# Varying a Nanobody Against an InsJ-like Helix-Turn-Helix Protein

A leucine on a target loop formed the hub of this binding site, where the nanobody's second and third binding loops, CDR2 and CDR3, converged. The target was an insertion element IS150 protein InsJ-like helix-turn-helix domain-containing protein from Actinomycetes, possibly just one domain of it.

Target sequence: MELTSQERAELQALVYSPDVVATVATRARIVLWHAEGRQKKDVAALAGVSRPTVDLWLNRYVTQGIAGLLDRPRGAGREQVPCPGRKLGR

Starting nanobody: EVQLVESGGGLVKPGGSLRLSCAASGRPFVLYTMAWFRQAPGKEREFVSAIDVFGSTYYADSVKGRFTISRDNAKNSLYLQMNSLRAEDTAVYYCAAAFIIPDDVYDEEDYKYWGQGTLVTVSS

All structures and effects on binding were a prediction model's guesses, presumably reasonable but never measured. Numbering runs sequentially along each chain and follows no antibody scheme.

The leucine, target L70, lay against binder V53, F54 and I100, while CDR1 rested on helices bearing target E10, A13, L14 and I66. Each variant was made from and compared with the baseline, the best design up to that point.

## Variant 1: F54D

The CDR2 mutation F54D replaced a ring that lay against target A67, L70, R72 and P73. Computed binding went down sharply. No reliable binding arrangement emerged, probably because a small, charged aspartate could not cover this largely nonpolar patch.

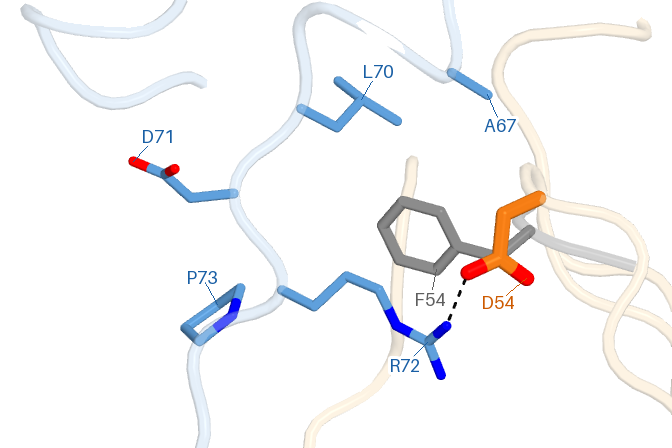
F54D near target A67, L70, R72 and P73, with the old side chain gray, the new one orange and target residues blue. Here and below, any dashes link polar atoms that lie close in one sampled model; the text follows the consensus of the predictions, so the two can differ.

## Variant 2: L31I

In CDR1, L31I reshaped a side chain that touched target L14 and I66. The variant scored far below the baseline and could not be placed with confidence. Isoleucine is similarly hydrophobic but branches nearer the backbone, suggesting that shape mattered here.

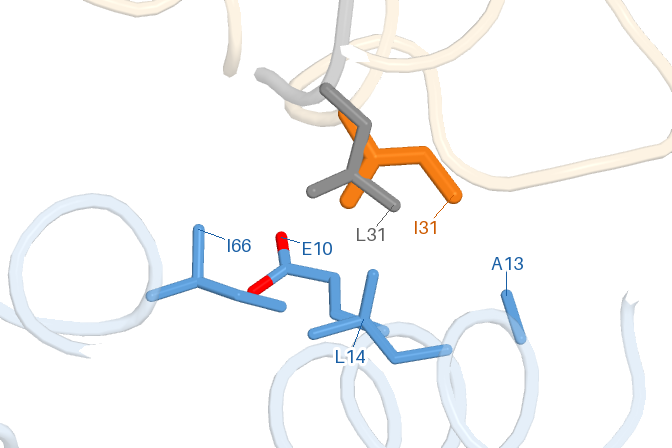
L31I beside target E10, A13, L14 and I66.

## Variant 3: V30E

Binder V30, in CDR1, rested against target E10 and I66. With V30E, computed binding went down steeply. The nanobody's placement became uncertain, perhaps because the new carboxylate repelled E10 and made a poor neighbor for nonpolar I66.

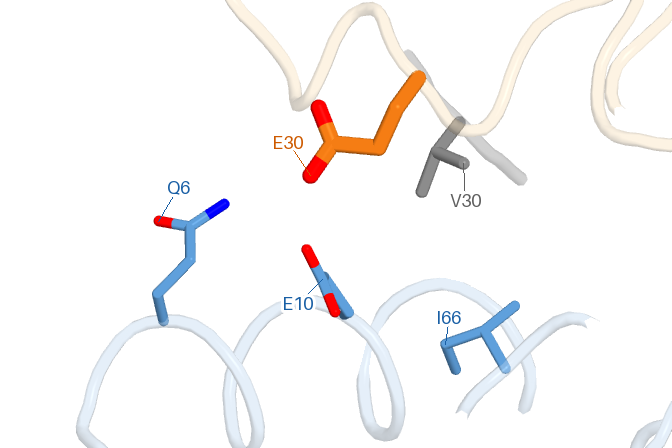
V30E with target Q6, E10 and I66.

## Variant 4: F99H

F99H altered the CDR3 ring that contacted target S17, D19 and V20. This variant scored below the baseline. The nanobody moved, and histidine formed a hydrogen bond to D19, which apparently did not make up for phenylalanine's broader contact.

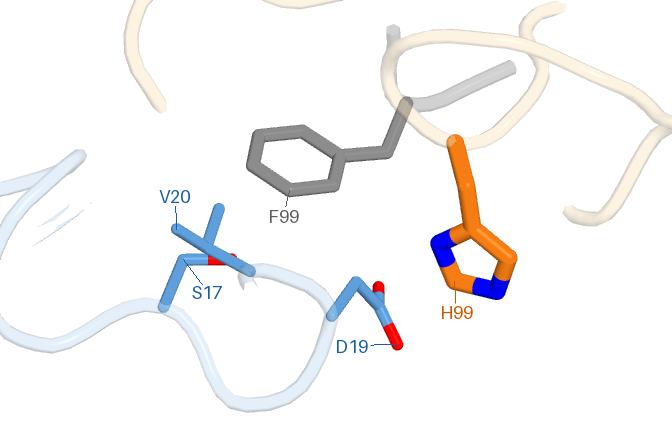
F99H near target S17, D19 and V20.

## Variant 5: F54R

F54R put arginine in place of the CDR2 ring covering target A67, L70, R72 and P73. It scored far below the baseline, yielding no dependable complex. With both charges faring badly at this position, loss of the hydrophobic ring was the likely common cause.

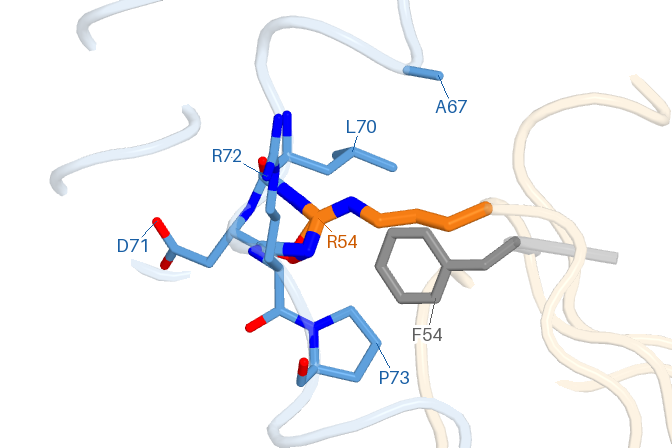
F54R among target A67, L70, R72 and P73.

## Variant 6: S56D

S56D added a negative charge at a CDR2 position that had no consistent target contact. Computed binding went up, and the variant became the baseline. In an adjusted orientation, the aspartate formed salt bridges with target R72 and R78. Pairing with this positively charged loop plausibly supplied an attraction that neutral serine lacked.

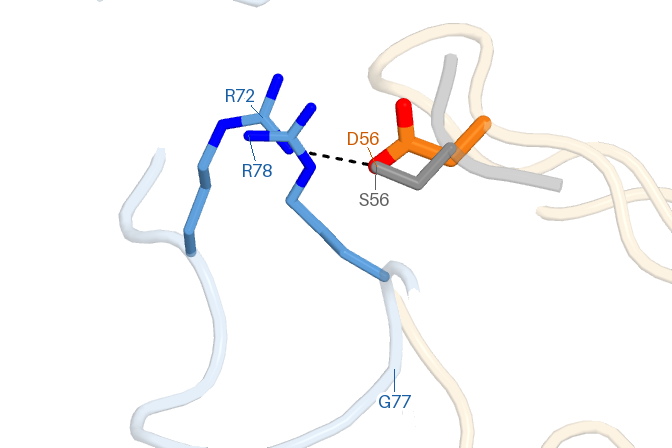
S56D with target R72, G77 and R78.

## Variant 7: P28L

The CDR1 mutation P28L replaced a proline lying against target E10 and A13. It scored above the baseline and was carried forward with S56D. Leucine kept the same partners, but the nanobody resettled. Binder R27 gained hydrogen bonds to target S5, including its backbone, and bonded through its own backbone to target Q6. Leucine may have fitted the helix better, or removing proline may have freed the loop.

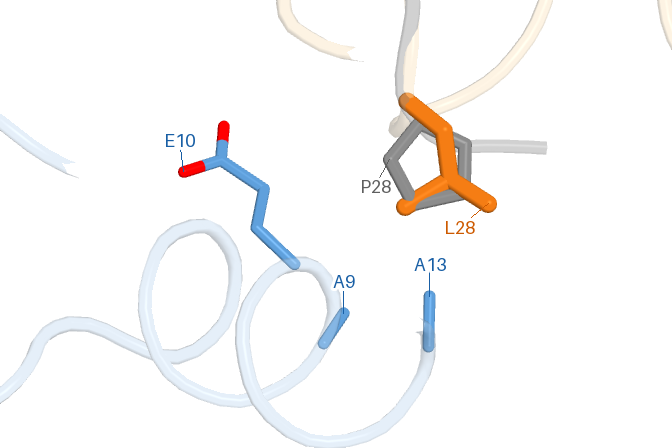
P28L beside target A9, E10 and A13.

## Variant 8: L28R

L28R exchanged that leucine, in contact with target E10 and A13, for arginine. Computed binding went down by a wide margin. In the altered complex, arginine touched only A13 and made no salt bridge with E10. The spot seemed to prefer a nonpolar side chain despite the nearby acid.

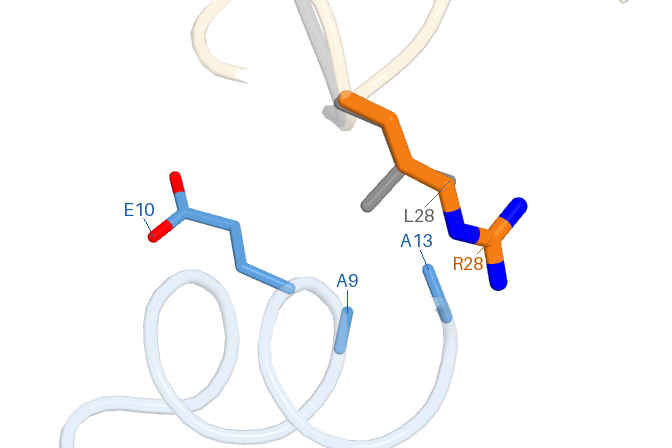
L28R beside target A9, E10 and A13.

## Variant 9: D56G and Y106W

D56G changed the CDR2 aspartate paired with target R72, while Y106W changed a CDR3 tyrosine that leaned on and hydrogen-bonded to target R78. Together they scored below the baseline. The binder shifted, glycine held no lasting contact, and tryptophan met target Q80, P82 and P84. The lost salt bridge was a plausible cause, given S56D, but neither mutation was tested alone.

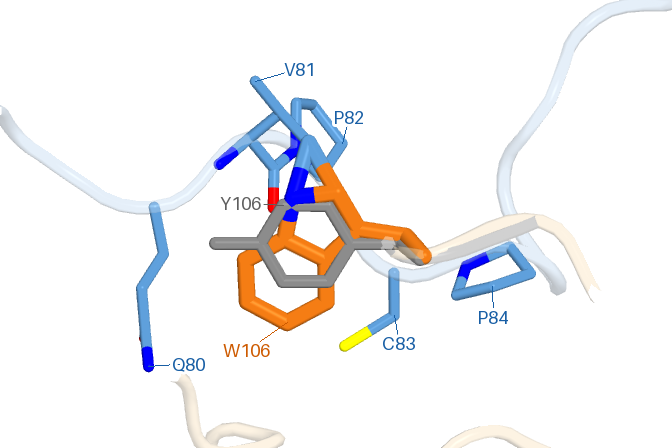
Y106W near target Q80, P82 and P84, with the old binder overlaid on the new pose.

## Variant 10: Y106Q

Y106Q removed the CDR3 ring and hydroxyl that engaged target R78. Computed binding was essentially unchanged, and the baseline stayed. The nanobody repositioned and glutamine found no regular partner, suggesting that the tyrosine's contact was dispensable.

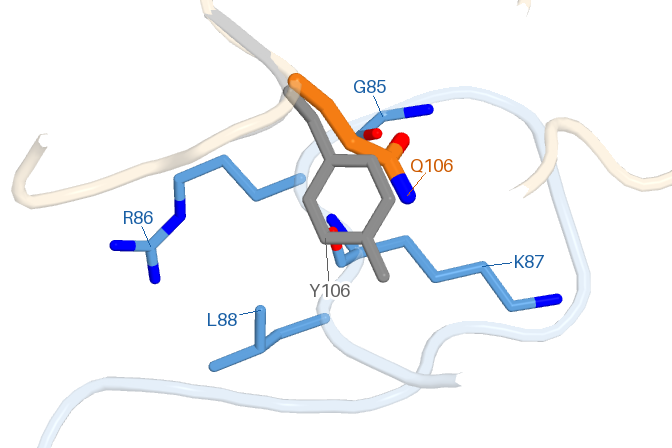
Y106Q with target G85, R86, K87 and L88, the old binder superimposed on the new pose.

## Variant 11: Y106V

Y106V substituted a small, nonpolar residue for the same tyrosine beside target R78. The variant scored about level with the baseline and was not kept. The binder moved, leaving valine without a stable contact. Like the glutamine result, this implied that a modelled hydrogen bond can contribute little.

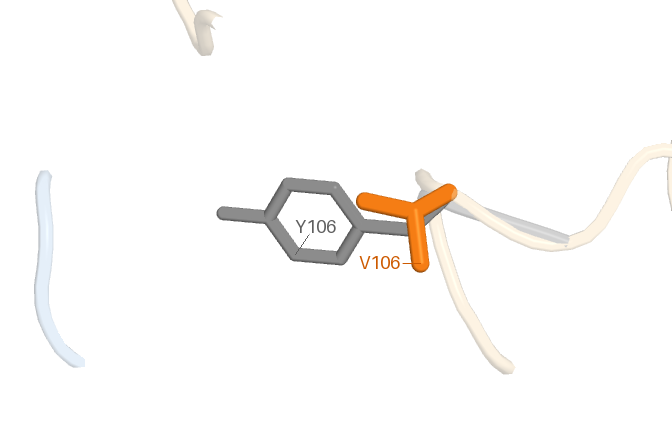
Y106V with the old binder laid onto the new pose and no target residue near enough to draw.

## Variant 12: Y59D and I101M

Y59D changed a CDR2 residue with no persistent target contact, and I101M changed a CDR3 residue touching target P73. Computed binding went up, so both joined S56D and P28L in the baseline. Binder D59 remained unengaged, and M101 still touched P73. Flexible methionine may have fitted better, but the contacts neither explained the gain nor showed which mutation produced it.

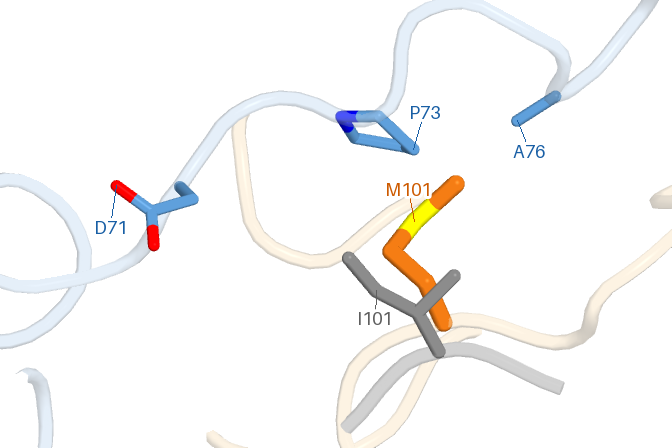
I101M near target D71, P73 and A76.

## Variant 13: Y58F and P102M

Y58F removed the hydroxyl from a CDR2 tyrosine resting on target G77, while P102M replaced a CDR3 proline with no regular target partner. The pair scored far below the baseline. In the shifted complex, binder F58 lost the contact and M102 only grazed target P73. The missing hydroxyl, an altered loop shape or both could have been responsible.

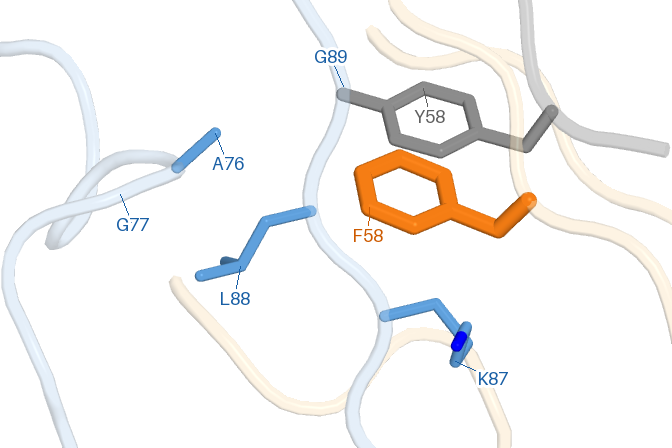
Y58F with target A76, G77, K87, L88 and G89.

## Variant 14: P102A

P102A changed only that proline, which had no sustained contact with the target. Computed binding went down. Alanine made no lasting contact either, although the nanobody moved and binder Y106 reached target V81. The contacts did not explain the loss; proline's restricted backbone may have helped hold CDR3 in shape.

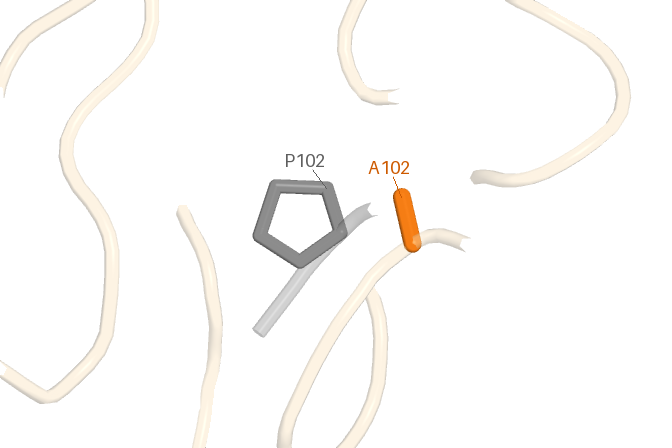
P102A, with no target residue close enough to show.

## Variant 15: Y106E

Y106E placed an acid in CDR3 where the tyrosine now only brushed target E79. It scored roughly even with the baseline and was set aside. Glutamate found no consistent partner, and binder Y58 left target G77 as the complex adjusted. Position 106 again appeared tolerant.

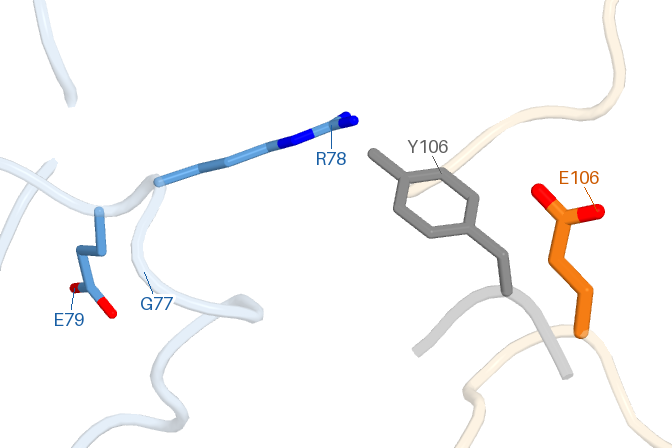
Y106E near target G77, R78 and E79.

## Variant 16: V30N and V105I

V30N put a polar residue at the CDR1 contact with target E10 and I66, and V105I enlarged a CDR3 residue that skimmed target A76. Computed binding went down. Binder N30 hydrogen-bonded to E10 but lost I66, I105 had no stable contact, and Y58 slipped off target G77 as the nanobody moved. A need for nonpolar contact at position 30 would also fit V30E, although V105I could have contributed.

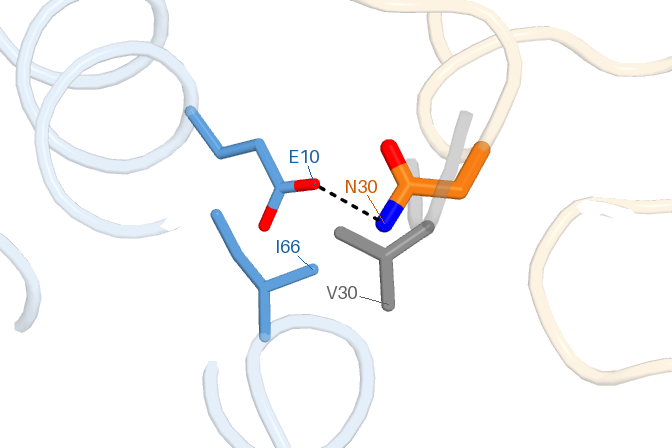
V30N beside target E10 and I66.

## Variant 17: R27F

R27F replaced the CDR1 arginine whose backbone hydrogen-bonded to target Q6. The variant scored below the baseline. Phenylalanine held no lasting contact, and in the new orientation binder L28 traded target A13 for A9 while binder F99 gained target D19. Arginine may have helped position the loop for the backbone bond.

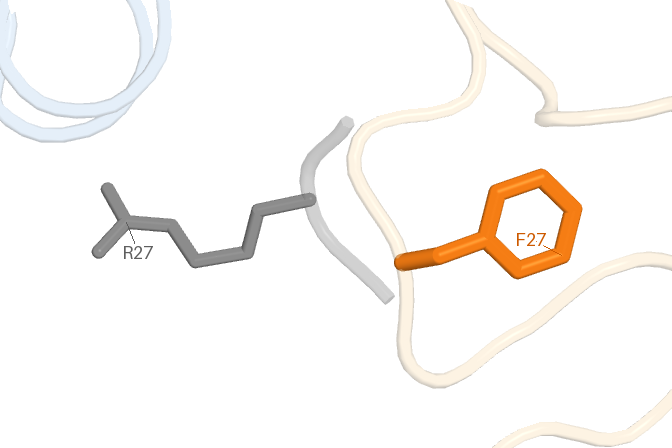
R27F with the old binder overlaid on the new pose and no target residue within drawing range.

## What the predictions favored

Variant 12 was the best overall, carrying P28L, S56D, Y59D and I101M. It scored far above the starting nanobody, and its interface was predicted with confidence.

Final sequence: EVQLVESGGGLVKPGGSLRLSCAASGRLFVLYTMAWFRQAPGKEREFVSAIDVFGDTYDADSVKGRFTISRDNAKNSLYLQMNSLRAEDTAVYYCAAAFIMPDDVYDEEDYKYWGQGTLVTVSS

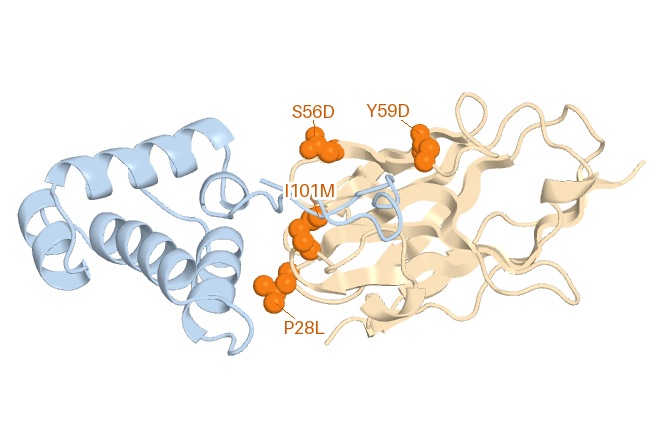
The final complex, with the target pale blue, the binder pale orange and side chains differing from the start as orange spheres.

Against the target's helices, the predictions favored nonpolar CDR1 side chains: L28 on target E10 and A13, V30 on E10 and I66, and L31 on E10, L14 and I66. Beside them, arginine was preferred to phenylalanine at binder position 27, whose backbone bonded to target Q6.

Around target L70, they favored aromatic F54 in the binder, with acidic D56 pairing with target R72. Binder F99 covered target S17 and V20, M101 met target P73, and Y58 met target G77. Binder V53 and I100 added nonpolar contact with L70 but were never varied.

The predictions argued against charge at binder position 54, glutamate at 30, arginine at 28, isoleucine at 31, histidine at 99 and replacement of P102, whereas position 106 accepted varied chemistry. Overall, they favored well-fitted nonpolar side chains, left intact rather than traded for hydrogen bonds, alongside an acid facing the target's arginine-rich loop.